Reshaping a nanobody against a cold-shock domain

The target is a CSD (cold-shock domain) protein from an unclassified Acidobacteriota bacterium: MTGIVKKIDAQGFGIIDGADGSKVPFIRSDVMNRHILEPGQKVIFSVRRVKDQAFAENVVVMREQHNW

The starting binder is a nanobody of 120 residues: QVQLQESGGGLVQAGGSLRLSCAASGSDVVEYYLGWYRQAPGKEREFVAGINVFGRTLYADSVKGRFTISRDNDTVYLQMNSLKPEDTAVYYCAAIPLESFSANATPDYWGQGTQVTVSS

Modelled complex:
Amino acid sequence: MTGIVKKIDAQGFGIIDGADGSKVPFIRSDVMNRHILEPGQKVIFSVRRVKDQAFAENVVVMREQHNW
Amino acid sequence: QVQLQESGGGLVQAGGSLRLSCAASGSDVVEYYLGWYRQAPGKEREFVAGINVFGRTLYADSVKGRFTISRDNDTVYLQMNSLKPEDTAVYYCAAIPLESFSANATPDYWGQGTQVTVSS
């Protein structure tokens, strides 16, 4: 799934706005390719459900690309 | 938008136990820490405990070891054990923005409050 980092707190907890319109919580330790995260970064991630709550895992921050 | 509804308040003897519940609803609940504040007569509202969607908890020093906050989806519980008369207050469920959670944060949403009275 793709999405955009909406916000992240000082403790490393964050929210992704998923491309399907969902709001998906994540933690910084599940981000595979960045140590520093910022709102507005594009990500690809897997969704894991625990007790009907969706969580993002295996989060990869994507580089900006032109799609022409 | 978040709506919060508390339940479980009441009168209890000192040394007793009480469990508060807070049902949270709305499209943005996962973006918030959920927690409890309390206000005793003549005092300012103070932080009691908070929990996020990942289960991370924070407690005021005055309640550590006696109170336990927990979360099951969008319902948050406060188990209050070894209650003391000084725990008497109106307890409010609150929603604090994820990026602003601290001892001094102002919650965005409040419940209506539930009275807890601890008699000696």

The site lies mostly on the target's strands. F13, I15, P25, F26, I27 and F55 form a hydrophobic surface, accompanied by the charged K7, D9 and K23 and the polar Q11 and Q53. At the start, the nanobody brings E31 and Y33 from CDR1, V53, F54 and R56 from CDR2, and L98 and E99 from CDR3. Numbering runs sequentially along each chain, without an antibody scheme.

All structures and changes in binding here are computed predictions, and none has been checked by measurement. Each variant is built on and compared with the working design, the best one so far, and every substitution is in the binder.

1. F54R is predicted to destabilize the complex. The original CDR2 phenylalanine lies against target F13, P25, F26, I27 and F55. The arginine variant has no reliable pose, so its contacts are unknown, but a charged side chain is probably a poor match for such a greasy patch. F54 stays.

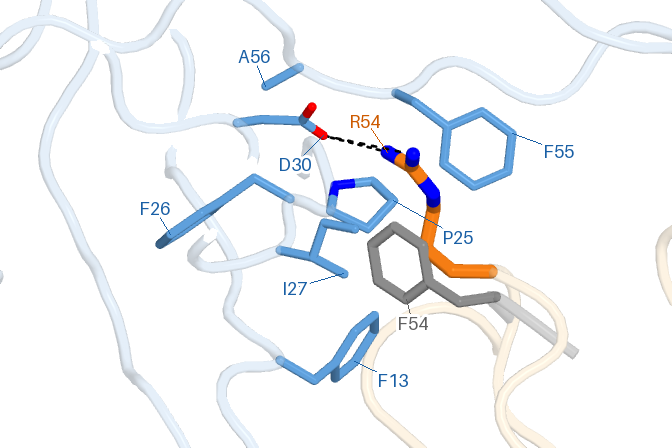
F54R near target F13, P25, F26, I27 and F55, with the old side chain in gray, the new one in orange and target residues in blue. In every panel, a dashed line is a polar contact in that particular model; the discussion ignores those that don't recur across predictions.

2. S27R leaves predicted stability about the same. Neither serine nor arginine at this CDR1 position keeps a lasting contact with the target, so the added charge seems to have no partner. The working design keeps S27.

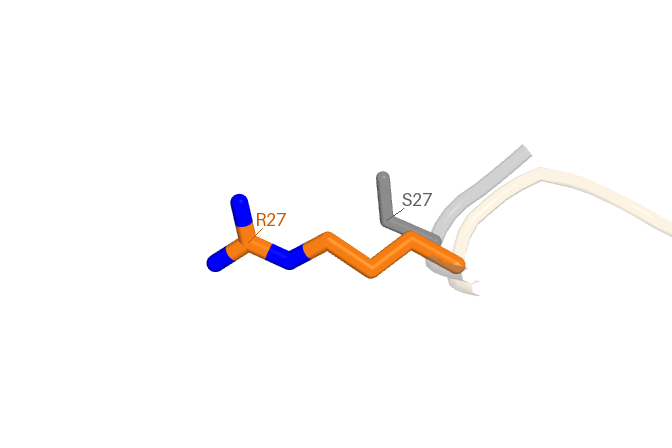
S27R, with no target residue near enough to be drawn.

3. N104G makes no appreciable difference to the predicted stability. This CDR3 asparagine has no consistent contact to lose. The glycine variant's pose is uncertain, which limits further interpretation, and it is not adopted.

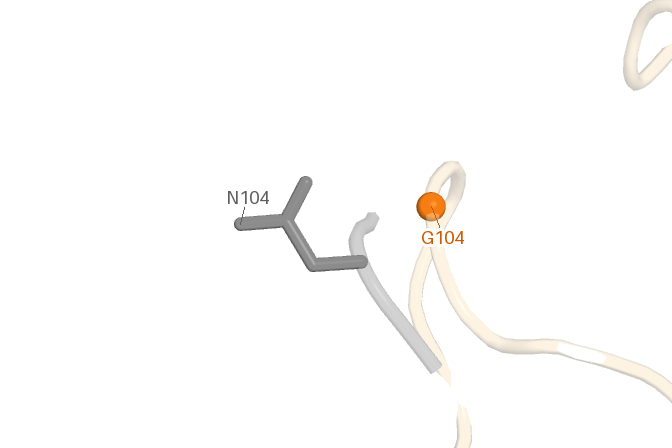
N104G, with no target residue within drawing range.

4. With R56K, the complex is predicted to be about as stable as before. The CDR2 arginine rests against target F13. Lysine preserves the positive charge and much of the reach, which may explain the tie, though the variant cannot be placed with confidence. R56 remains for the next variant.

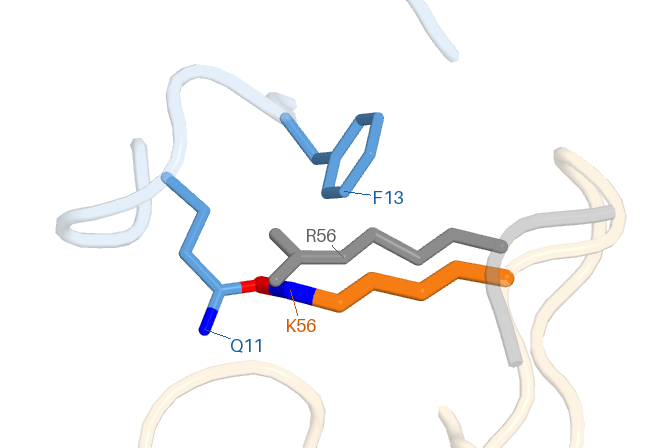
R56K beside target Q11 and F13.

5. R56Q+L98M is predicted to stabilize the complex. Q56 gives up the arginine's contact with target F13 to lie against Q11 and hydrogen bond to its backbone. In CDR3, L98 touched target D9, F13, G14 and I15, whereas the longer, more flexible M98 touches K7, I8, D9, F13 and G14. Binder Y33 and V53 also gain contact with F13. Either substitution could be responsible, and the pair enters the working design together.

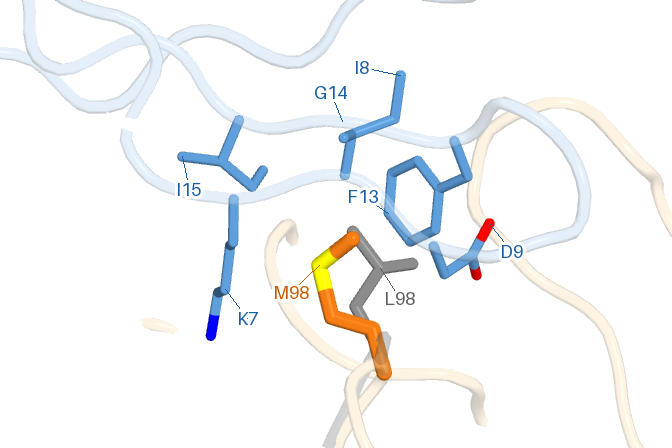
L98M among target K7, I8, D9, F13, G14 and I15.

6. E31D is predicted to destabilize the complex. The CDR1 glutamate forms salt bridges with target K6 and K7 and touches I15 and K23. Aspartate still pairs with lysines, now K7 and K23, but the binder's framework N73 loses a hydrogen bond to the backbone of target K51. The shorter side chain may need a less favorable fit to reach its partners. E31 is kept.

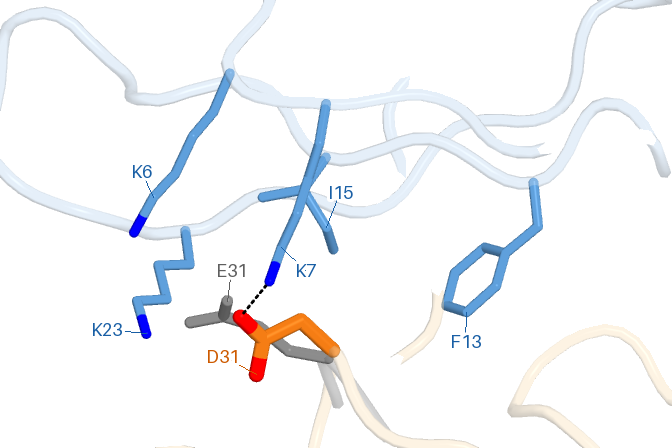
E31D with target K6, K7, F13, I15 and K23.

7. The prediction for V30F is a more stable complex. Valine at this CDR1 position reaches only target P25, while phenylalanine spreads across I15, K23, P25 and Q53. Binder Q56 also picks up target I27, although E31 loses its salt bridge to K6 and its packing against K23. The ring probably pays for this by covering more nonpolar surface, including the lysine's hydrocarbon stem. F30 joins the working design.

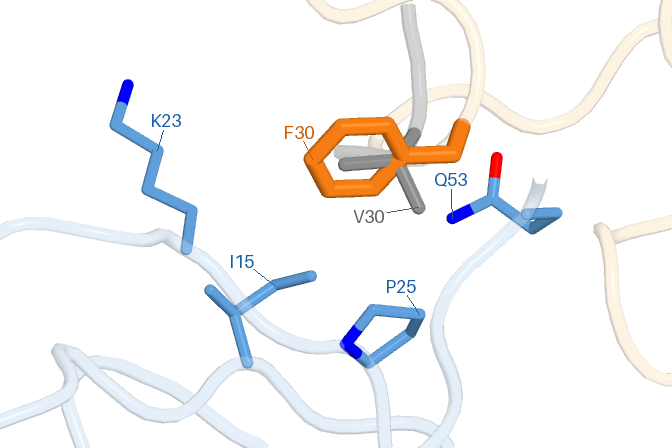
V30F next to target I15, K23, P25 and Q53.

8. E31L is predicted to make the complex less stable. In the current working design, E31 bridges to target K7 and K23 and touches I15. Leucine packs against I15, K23 and P25 but cannot pair with a charge. Binder D28 also loses its salt bridge to K23, and F30 loses I15 and K23. The new packing seems a poor trade, and the variant is dropped.

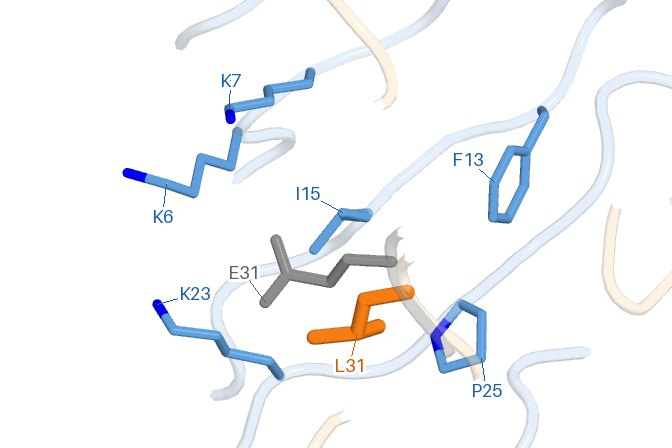
E31L alongside target K6, K7, F13, I15, K23 and P25.

9. E31Y is predicted to destabilize the complex severely. No trustworthy pose emerges, so any explanation is tentative. Tyrosine removes the charge that pairs with target K7 and K23, and its bulk may be hard to fit there. Glutamate stays, apparently offering both the charge and the length this spot favors.

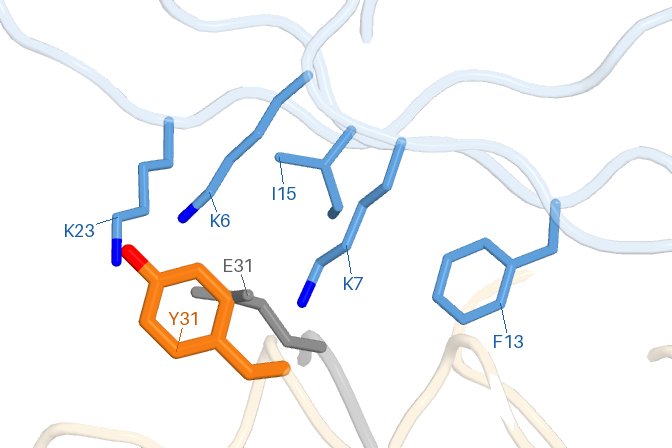
E31Y laid onto the earlier design's pose, with target K6, K7, F13, I15 and K23.

10. T57N is predicted to stabilize the complex. The CDR2 threonine only grazes target Q11, and asparagine makes no persistent contact. Elsewhere, binder N73 gains contact with target Q53, while binder Y33 loses its packing against D9. These contacts do not explain the gain, which may be an indirect effect on the loop. N57 is carried forward.

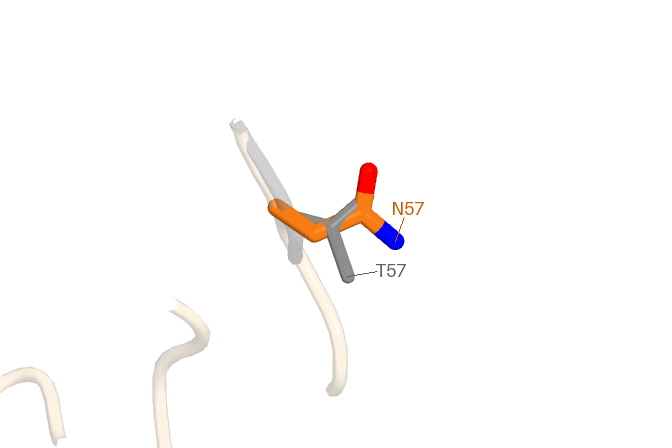
T57N, with no target residue close enough to appear.

11. For V53L, predicted stability is essentially unchanged. The CDR2 valine touches target F13 and F55. Leucine keeps F55 and exchanges F13 for P25 and Q53, which looks like an even trade of packing. The working design retains valine.

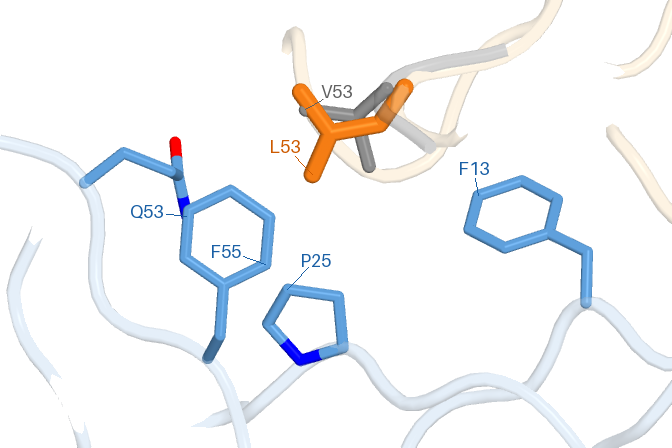
V53L near target F13, P25, Q53 and F55.

12. M98E is predicted to destabilize the complex strongly. Methionine here lies along target K7, I8, D9, F13, G14 and I15. Glutamate keeps only K7, D9 and F13, and puts its negative charge close to that of D9. Binder N73 also loses target Q53, and E99 loses its packing on K7. Repulsion and poorer packing are the likely causes, so M98 stays.

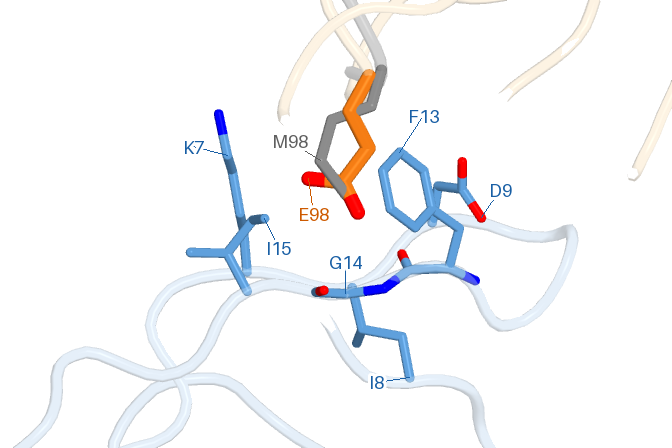
M98E among target K7, I8, D9, F13, G14 and I15.

13. E99L is predicted to be roughly neutral. The CDR3 glutamate both packs against target K7 and forms a salt bridge with it. Leucine touches K7 and D9, while neighboring M98 loses target I8. This salt bridge appears replaceable, unlike those of E31, but with nothing gained E99 remains.

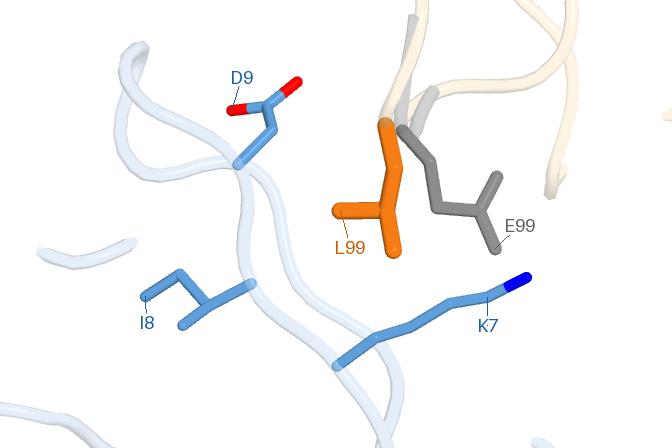
E99L beside target K7, I8 and D9.

14. F30S+F54L brings a large predicted destabilization. S30 only skims the surface that F30 covered, and L54 holds target F13, I27 and F55 but loses P25 and F26. Binder D28 and E31 lose their salt bridges to K23, and Q56 loses I27. New contacts from E31 to target K6, and from binder V53 to target P25 and Q53, evidently do not compensate. The cost cannot be divided between the substitutions, and both phenylalanines stay.

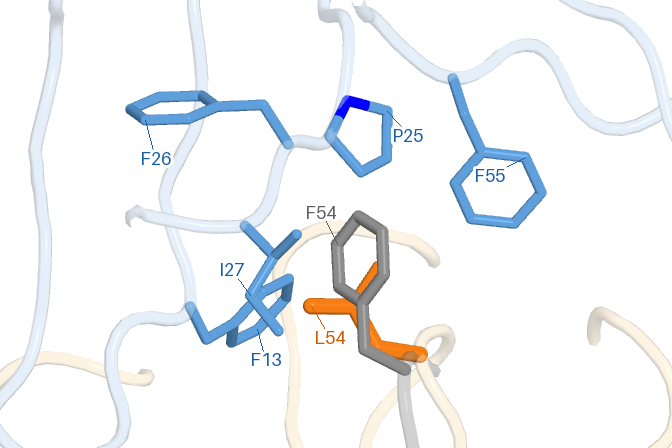
F54L with target F13, P25, F26, I27 and F55.

15. D28Y has little effect on the predicted stability. The CDR1 aspartate's salt bridge with target K23 gives way to a tyrosine leaning on the same lysine, and binder V53 gains target P25. Packing seems able to stand in for charge pairing here. The working design keeps D28.

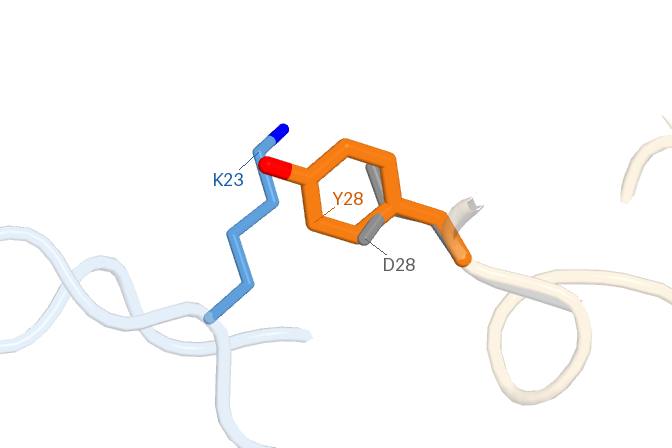
D28Y next to target K23.

16. Q56R is predicted to destabilize the complex. Restoring the original arginine preserves contact with target I27 but removes both the packing on Q11 and the hydrogen bond to its backbone, while binder Y33 regains packing on D9. This isolates a benefit of glutamine, probably from its fit with Q11. It suggests that R56Q helped in variant 5 but leaves the contribution of L98M open. Q56 is retained.

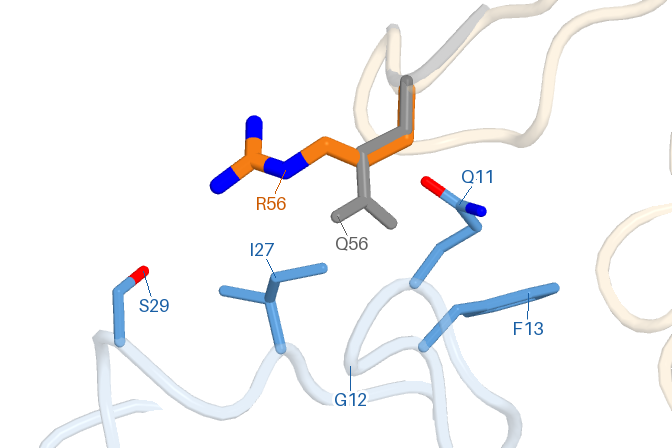
Q56R near target Q11, G12, F13, I27 and S29.

17. Y33R is predicted to destabilize the complex sharply. The CDR1 tyrosine hydrogen bonds to target D9 and rests against F13. Arginine could in principle pair with D9, yet it holds no stable contact at all. Packing is also lost between binder N73 and target Q53, M98 and D9, and E99 and K7. Tyrosine's rigid ring and hydroxyl seem to help seat the surrounding interface, and Y33 stays.

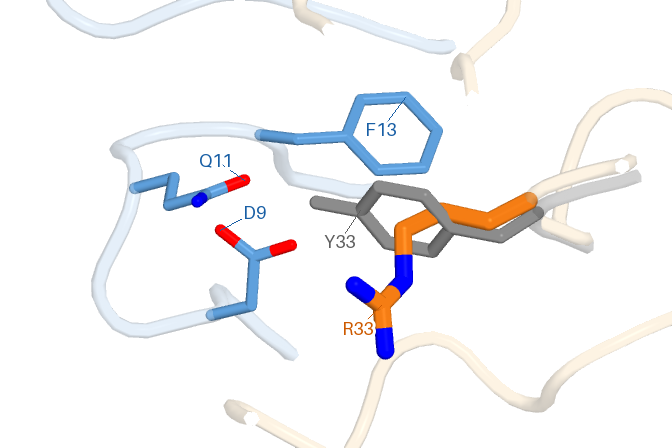
Y33R with target D9, Q11 and F13.

18. F30L lowers the predicted stability of the complex. Leucine keeps target P25 and Q53 but misses I15 and K23, both of which phenylalanine reaches. Together with the original valine, this suggests that hydrophobicity alone is not enough and that the ring's breadth matters. F30 is kept.

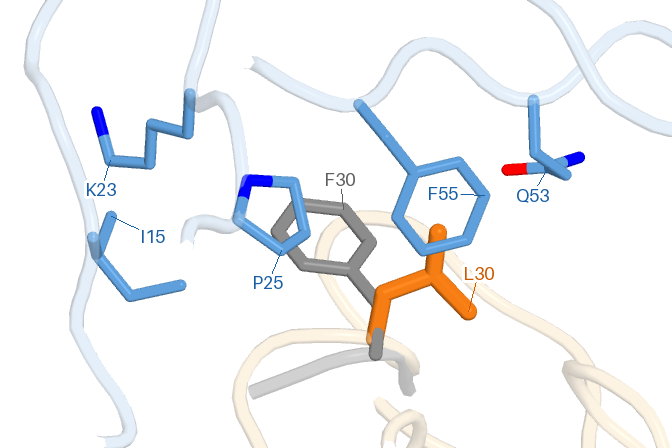
F30L beside target I15, K23, P25, Q53 and F55.

19. F54S is predicted to destabilize the complex. Serine retains target F13 but loses P25, F26, I27 and F55. Binder V53 picks up target P25 and Q53 and Y33 packs on D9, while N73 loses target Q53. A small polar side chain probably leaves too much of the hydrophobic patch uncovered, so F54 remains.

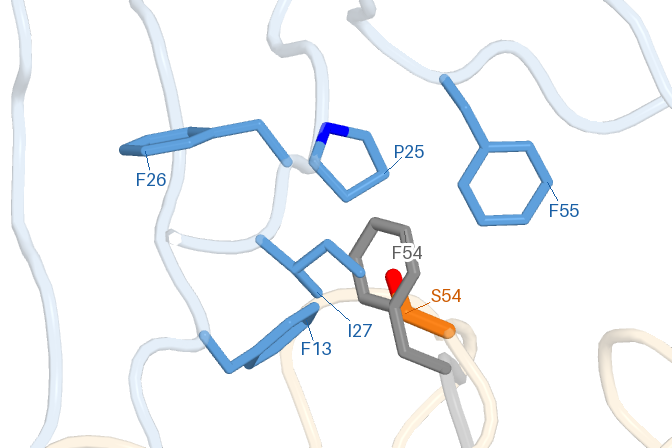
F54S among target F13, P25, F26, I27 and F55.

The best design overall is variant 10, carrying V30F+R56Q+T57N+L98M. It is predicted to form a far more stable complex than the starting nanobody, and its interface is modelled with confidence.

Its sequence is: QVQLQESGGGLVQAGGSLRLSCAASGSDVFEYYLGWYRQAPGKEREFVAGINVFGQNLYADSVKGRFTISRDNDTVYLQMNSLKPEDTAVYYCAAIPMESFSANATPDYWGQGTQVTVSS

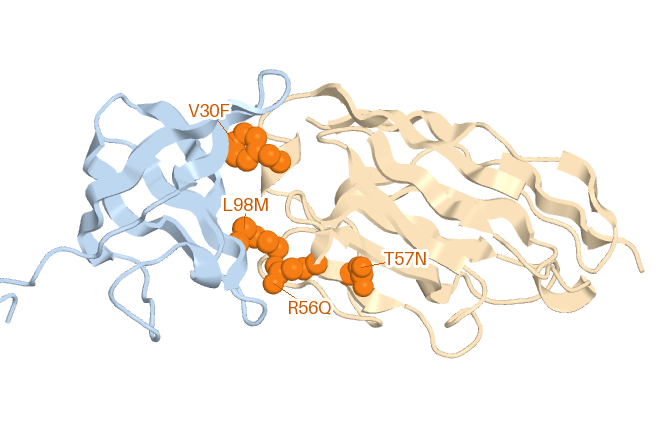
The whole final complex, with the target in pale blue, the binder in pale orange and the side chains that differ from the start as orange spheres.

For this target, the predictions favor broad aromatic cover of the hydrophobic surface. Binder F54 spans target F13, P25, F26, I27 and F55, and binder F30 covers I15, K23, P25 and Q53. Y33 combines a ring against target F13 with a hydrogen bond to D9. Position 98 suits an uncharged, hydrophobic side chain such as methionine, lying along target K7 to D9 and F13 to I15.

Among the polar contacts, the predictions favor glutamate at binder position 31, reaching target K7 and K23, and glutamine at 56, bonding to the backbone of Q11. Asparagine is preferred to threonine at 57, for no evident structural reason. There is more freedom at binder positions 28, 53 and 99, and apparently at 27 and 104. The framework also touches the target, through D72 to K51 and N73 to Q53, though neither position is varied.

The predictions argue against smaller side chains at 30 or 54, arginine at 33, 54 or 56, a shorter or uncharged residue at 31, and a negative charge at 98 beside the target's D9.